Client: The target is a Rieske domain-containing protein from Candidatus Woykebacteria: MAFIKTIKESELNKGQTKKVLVQDREIALANVNGQIIAFDDTCTHEYCSLSDGELSEFKITCPCHGSQFDIRSGEVLNLPASIPVQTYETKVEDGEVFINV

My starting design is an 81-residue minibinder: GGYYYPGETPEEHERRVYRLELRKLRRRLRNYSIDIRNYRRWARASRDRGEAREFYRLVREAEIKYAEVEREKRELIAAAQ

This is the structural model for those sequences.
């Protein structure tokens, strides 16, 4: 596992979620009031892109069937998904966002 | 991913893409199996008839998807031979 540089912090506005590709993994980055959170972009139910969904505080809603996850823990908050999403440690150094994969 | 790594030949790229696709299909099958098991458990534990019916609907839906992905996996393997 290693911290990999992704995007600048300034490229991810508060309330925004963006998909990044890290070593063949699609990872979503969300900015919740200045806190950068990383989680698998692929919904565990139908493999839809979570970064295309609605972010409300620490809750992400999948755009396909409405599964919801807590992006800090990856836990399922709403059906039909039954499997948590993987989350990743982040850090910000010199305005760059790093993800530990 | 579908992009080339530095120094990767077309043959190496094709094999890597095949392995990544196969891994995705196997993960989908595993996830649907887990979904089915969870939905059945929750349906059996439910005290509300309408809730139980919804869980059984989710089981049927996941079983259909499982069969579709299993066919897709067989086709991918066959095409690589």
């Amino acid at each position: 596992m290693a911290f990999i540089k992704t995007i600048k912090e300034s490229e991810l506005n508060k309330g925004q979620t963006k998909k990044v590709l890290v070593q063949d993994r699609e990872i979503a980055l969300a900015n919740v009031n200045g806190q950068i959170i990383a989680f698998d972009d692929t919904c565990t139910h139908e493999y839809c892109s979570l970064s295309d969904g609605e972010l409300s505080e620490f809750k992400i809603t999948c755009p396909c069937h409405g599964s919801q996850f807590d992006i800090r823990s990856g836990e399922v908050l709403n059906l039909p998904a039954s499997i948590p999403v993987q989350t990743y440690e982040t850090k910000v150094e010199d305005g760059e966002v790093f993800i530990n994969v | 991913g579908g992009y080339y790594y530095p120094g990767e030949t077309p043959e190496e790229h094709e094999r890597r893409v095949y392995r990544l696709e196969l891994r995705k299909l196997r993960r989908r099958l595993r996830n649907y199996s887990i979904d089915i098991r969870n939905y059945r458990r929750w349906a059996r534990a439910s005290r509300d008839r309408g809730e139980a019916r919804e869980f059984y609907r989710l089981v049927r839906e996941a079983e259909i998807k499982y069969a579709e992905v299993e066919r897709e996996k067989r086709e991918l393997i066959a095409a690589a031979q």

What is the site like?

Consultant: It spans target strand residues Leu21, Arg25, Glu26 and Asp40, plus loop residues Gln23, Asp24, Thr44 to Tyr47 and Leu79 to Ile83. All structures and binding effects here are computed, not measured, and may be mistaken.

Client: What about lysine in place of Arg27 and tryptophan in place of Tyr39, in the binder's first helix?

Consultant: The starting design has no reliable docking position, so their original contacts are unknown. This mutant is predicted to diminish binding. It also lacks a dependable placement, so contacts cannot explain why.

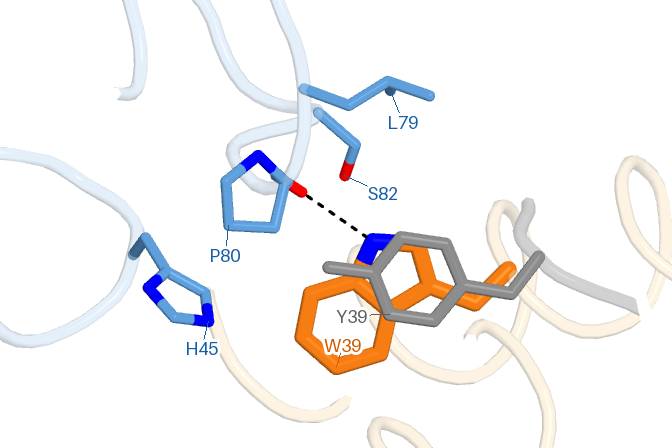
Tryptophan in place of Tyr39, with the old side chain gray, the new one orange, and target His45, Leu79, Pro80 and Ser82 blue. Throughout, dashed lines are the polar contacts of just the one model drawn; the text counts only contacts that most of the models share.

Client: And phenylalanine in place of Tyr3, in the binder's opening loop?

Consultant: Removing that hydroxyl is predicted to be neutral. Placement stays uncertain, and the starting design remains the running best.

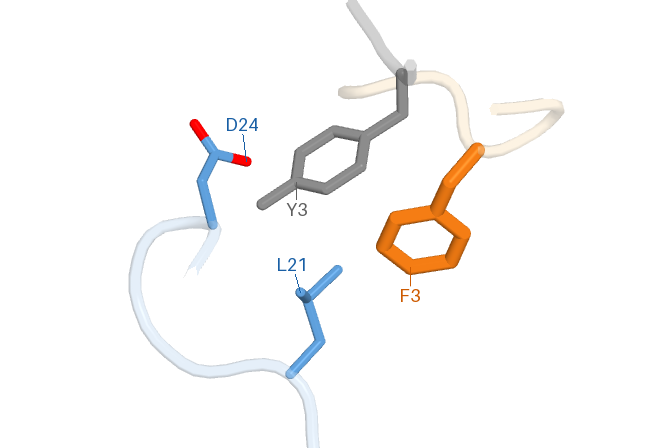
Phenylalanine in place of Tyr3, with target Leu21 and Asp24.

Client: How about threonine in place of Ile34 and lysine in place of Asn38, both in the first helix?

Consultant: Together they are predicted to be deleterious. With no trustworthy interface before or after, the cause is unclear.

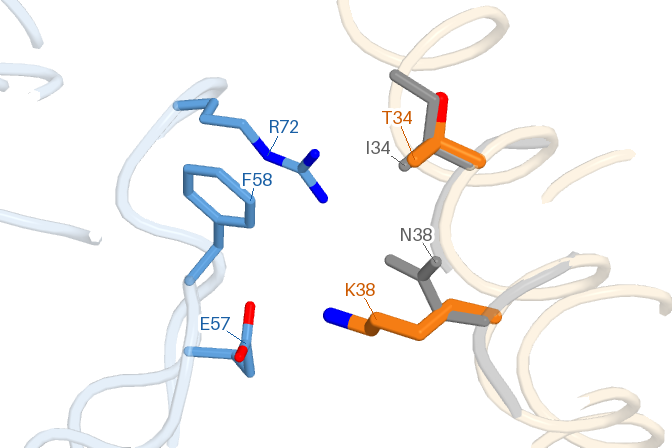
Threonine in place of Ile34 and lysine in place of Asn38, with the old binder overlaid on the new pose and target Glu57, Phe58 and Arg72.

Client: What of leucine in place of Gly2 in the loop, with tyrosine in place of Glu54 in the second helix?

Consultant: This pair is predicted to boost binding and becomes the running best. The binder now has a credible placement, with Leu2 grazing target Asp24 and Tyr54 brushing target Leu79 and Pro80. Extra nonpolar surface or one less negative charge may suit this acidic site, but neither swap can be credited alone.

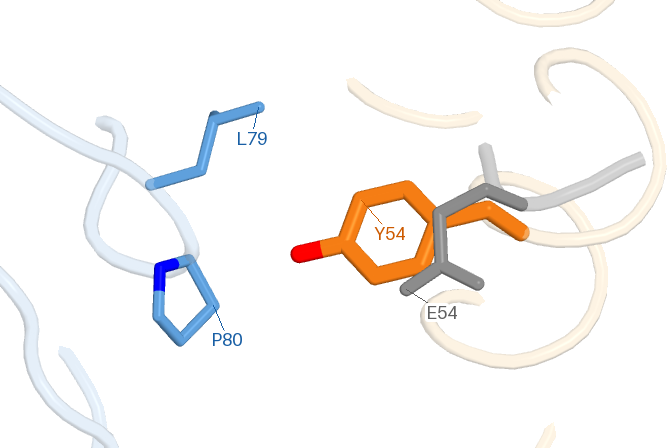
Tyrosine in place of Glu54, with target Leu79 and Pro80.

Client: Suppose the first helix has serine in place of Asn31?

Consultant: Asn31 rests against target Ile83. Serine is predicted to diminish binding sharply. The docking becomes uncertain, perhaps because serine is too short to preserve that packing.

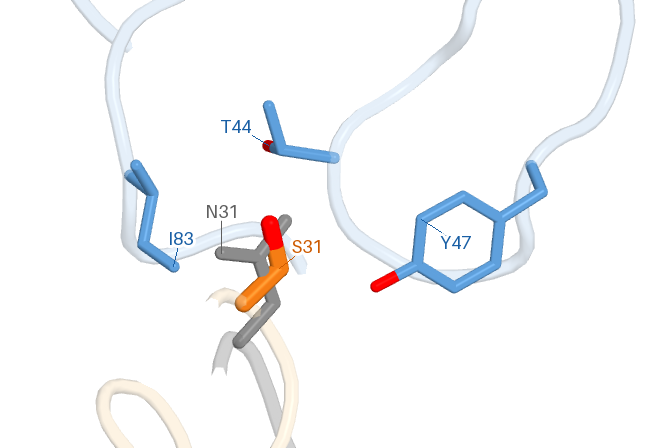
Serine in place of Asn31, with target Thr44, Tyr47 and Ile83.

Client: And asparagine in place of Asp35, one turn along?

Consultant: Asp35 hydrogen-bonds to target Ser82. The swap is predicted to boost binding greatly and joins the running best. Asn35 keeps that bond, adds hydrogen bonds to the backbone of target Thr44 and Ser82, and lies against target Ile83. Unlike a carboxylate, its amide can donate hydrogen bonds, which probably lets it link these two target loops without burying a charge.

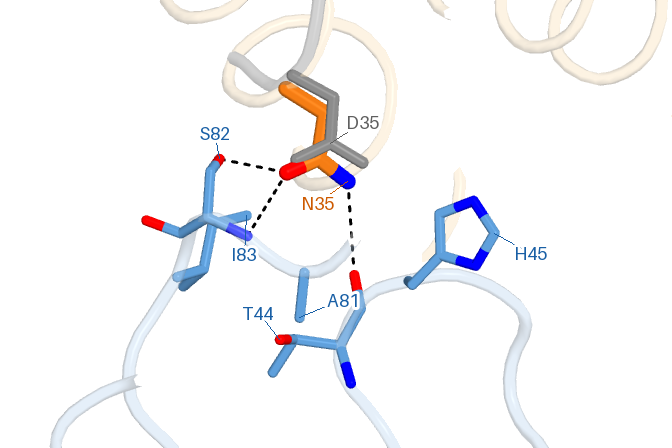
Asparagine in place of Asp35, with target Thr44, Ser82 and Ile83.

Client: What about lysine in place of Arg27 with isoleucine in place of Asn38?

Consultant: Arg27 skims target Asp40 and Tyr47, while Asn38 sits against target Ser82 and hydrogen-bonds to it. The mutant is predicted to be strongly deleterious. Lys27 forms a salt bridge with target Asp40, but Ile38 keeps only the packing, and binder Asn35 loses its bond to the backbone of target Ser82. Those lost hydrogen bonds may outweigh the bridge, though neither swap is isolated.

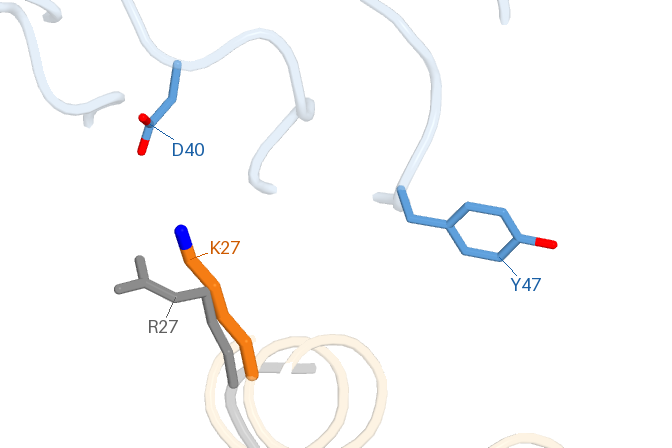
Lysine in place of Arg27, with target Asp40 and Tyr47.

Client: In the second helix, how does valine in place of Leu58 fare?

Consultant: Leu58 leans on target Pro80. Valine is predicted to diminish binding severely, and the binder has no dependable placement. The shorter side chain may not reach the proline, and valine also suits helices less well.

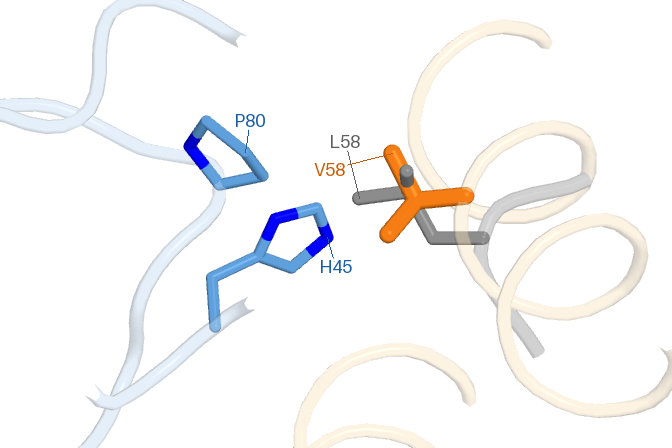
Valine in place of Leu58, with target His45 and Pro80.

Client: And tyrosine in place of Ile34?

Consultant: Ile34 meets target Ile83. This swap is predicted to be neutral and is not kept. Tyrosine holds the same contact. Elsewhere, binder Arg23 bonds to the backbone of target Asp24, binder Lys24 pairs with target Glu26, and binder Asn31 touches target Thr44, without any apparent net gain.

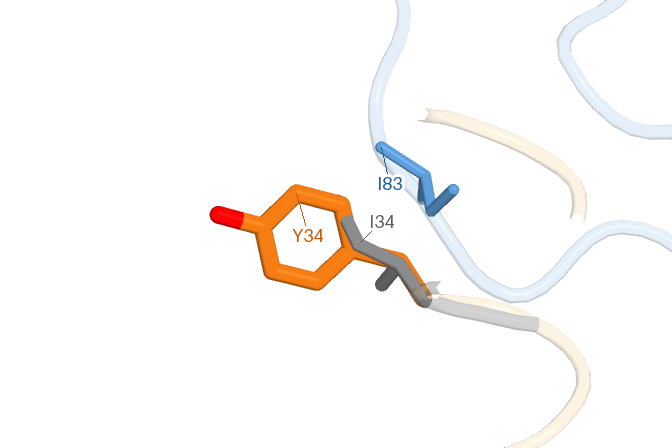
Tyrosine in place of Ile34, with target Ile83.

Client: What about asparagine in place of Arg16, early in the first helix?

Consultant: Arg16 makes a salt bridge with target Asp24. Binding is predicted to be essentially unchanged, so arginine stays. Asn16 has no lasting target contact, suggesting that the bridge contributes little.

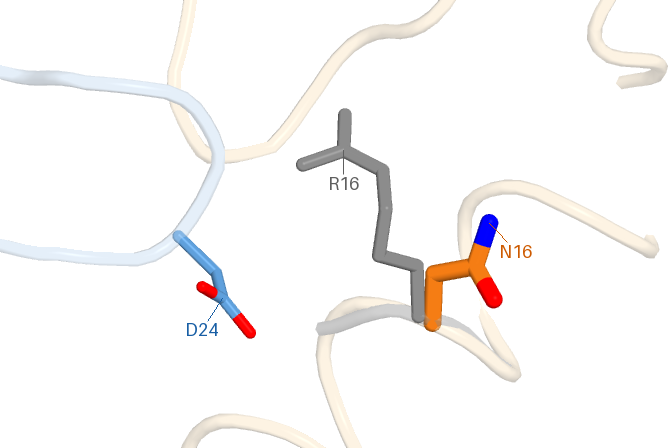
Asparagine in place of Arg16, with target Asp24.

Client: And valine in place of Leu20, a turn further on?

Consultant: Leu20 lies against target Asp24. Valine is predicted to be beneficial, giving a new running best. Val20 keeps the contact, binder Leu2 settles against the same aspartate, and binder Arg23 bonds to its backbone. Binder Lys24 also forms a salt bridge with target Glu26. A smaller side chain may allow a closer fit, but the latter two contacts also appear in the neutral Tyr34 mutant, so they are not a full explanation.

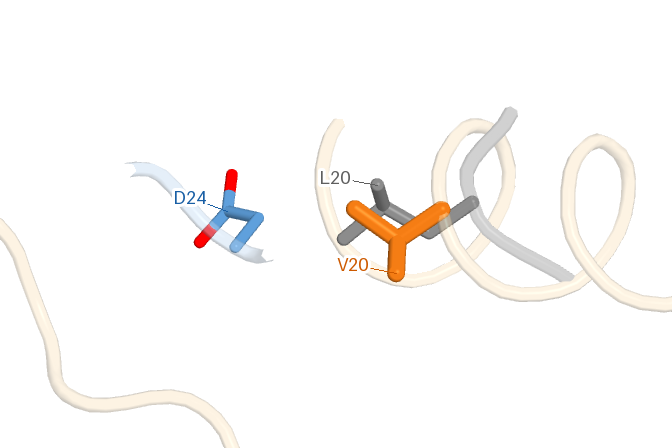
Valine in place of Leu20, with target Asp24.

Client: What does glutamine in place of Asn31 do?

Consultant: Asn31 still contacts target Ile83. Glutamine is predicted to be highly deleterious, leaving no reliable docking. Since shorter serine and longer glutamine both fare poorly, this position seems to need asparagine's particular size and shape.

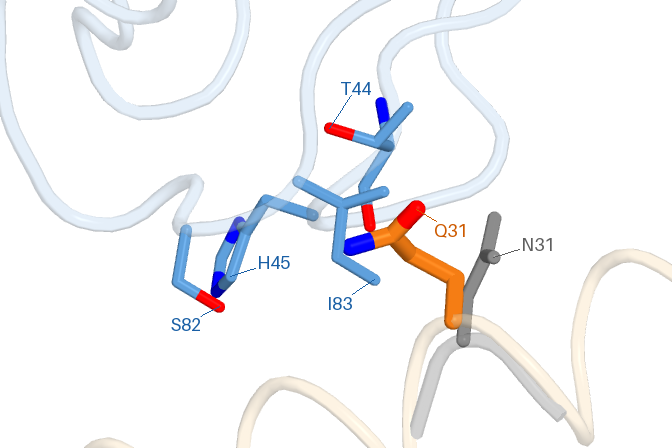
Glutamine in place of Asn31, overlaid on the earlier design's pose, with target Thr44, His45, Ser82 and Ile83.

Client: How about leucine in place of Phe55, in the second helix?

Consultant: Phe55 rests on target Leu79. The mutant is predicted to be neutral and is set aside. Leu55 only grazes that residue, but binder Tyr54 now packs against it, possibly compensating.

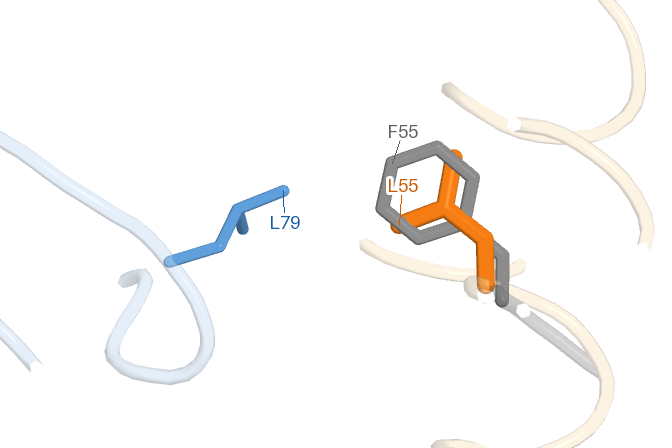
Leucine in place of Phe55, with target Leu79.

Client: And methionine in place of Phe55, at that same contact?

Consultant: It is predicted to leave binding about the same, so phenylalanine stays. Methionine maintains the packing against target Leu79, which apparently accepts various hydrophobic partners.

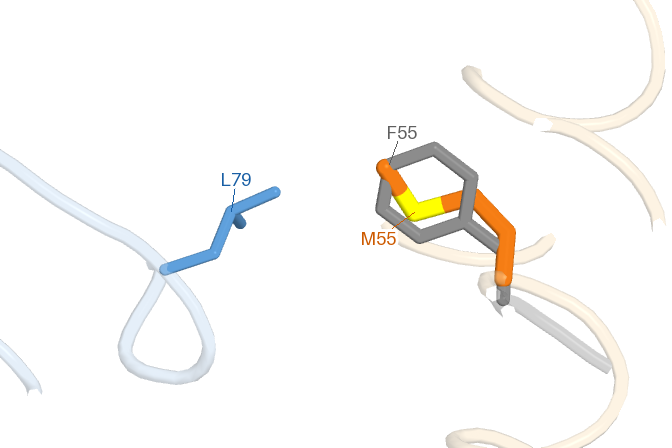
Methionine in place of Phe55, with target Leu79.

Client: What about proline in place of Tyr3 with phenylalanine in place of Tyr32?

Consultant: Tyr3 has no persistent target contact, while Tyr32, in the first helix, touches and hydrogen-bonds to target Glu46. The pair is predicted to boost binding, and both enter the running best. Pro3 nestles against target Leu21, and Phe32 gives up the hydrogen bond but packs against target Glu46 and Tyr47. Added nonpolar contact is a plausible reason, though either swap could be responsible.

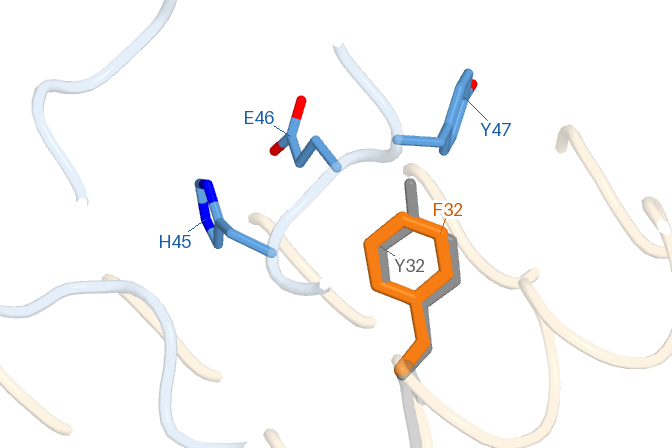
Phenylalanine in place of Tyr32, with target His45, Glu46 and Tyr47.

Client: And glutamate in place of Arg28, in the same helix?

Consultant: Arg28 lies against target Tyr47. The charge reversal is predicted to diminish binding greatly, and the placement becomes uncertain. Glutamate probably loses that packing and may be repelled by target Asp40 and Glu46.

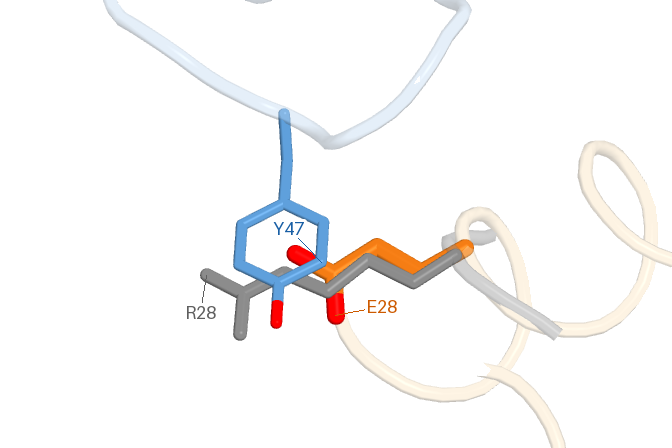
Glutamate in place of Arg28, overlaid on the earlier design's pose, with target Tyr47.

Client: Which design comes out best overall?

Consultant: The one carrying Leu2, Pro3, Val20, Phe32, Asn35 and Tyr54: GLPYYPGETPEEHERRVYRVELRKLRRRLRNFSINIRNYRRWARASRDRGEARYFYRLVREAEIKYAEVEREKRELIAAAQ

It is predicted to bind far better than the starting design, with a confidently modelled interface.

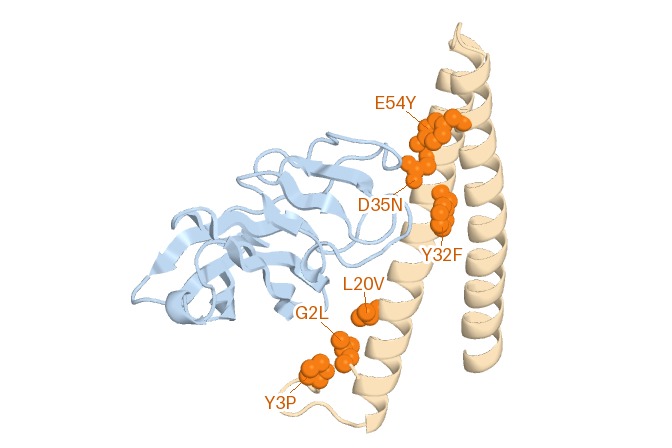
The whole final complex, with the target pale blue, the binder pale orange and side chains that differ from the start as orange spheres.

Client: So what does this target want from a binder?

Consultant: The predictions favor compact, neutral amides at the center. Binder Asn35, the clearest single gain, hydrogen-bonds to target Thr44 and Ser82, flanked by binder Asn31 on target Ile83 and binder Asn38 on target Ser82.

Around them, the predictions favor hydrophobic packing: binder Leu58 and Tyr39 on target Pro80, binder Trp42 and Phe55 on target Leu79, binder Phe32 on target Glu46 and Tyr47, and binder Pro3 on target Leu21. Valine is preferred to leucine at binder position 20. Basic side chains suit the acidic surroundings, with binder Lys24, Arg27 and Arg28 meeting target Glu26, Asp40 and Tyr47 respectively.

Binder positions 16 and 55 appear tolerant, and 34 accepts tyrosine. The predictions argue against resizing Asn31, shortening Leu58, placing a negative charge at 28 or 35 and, less certainly, giving up the amide at 38.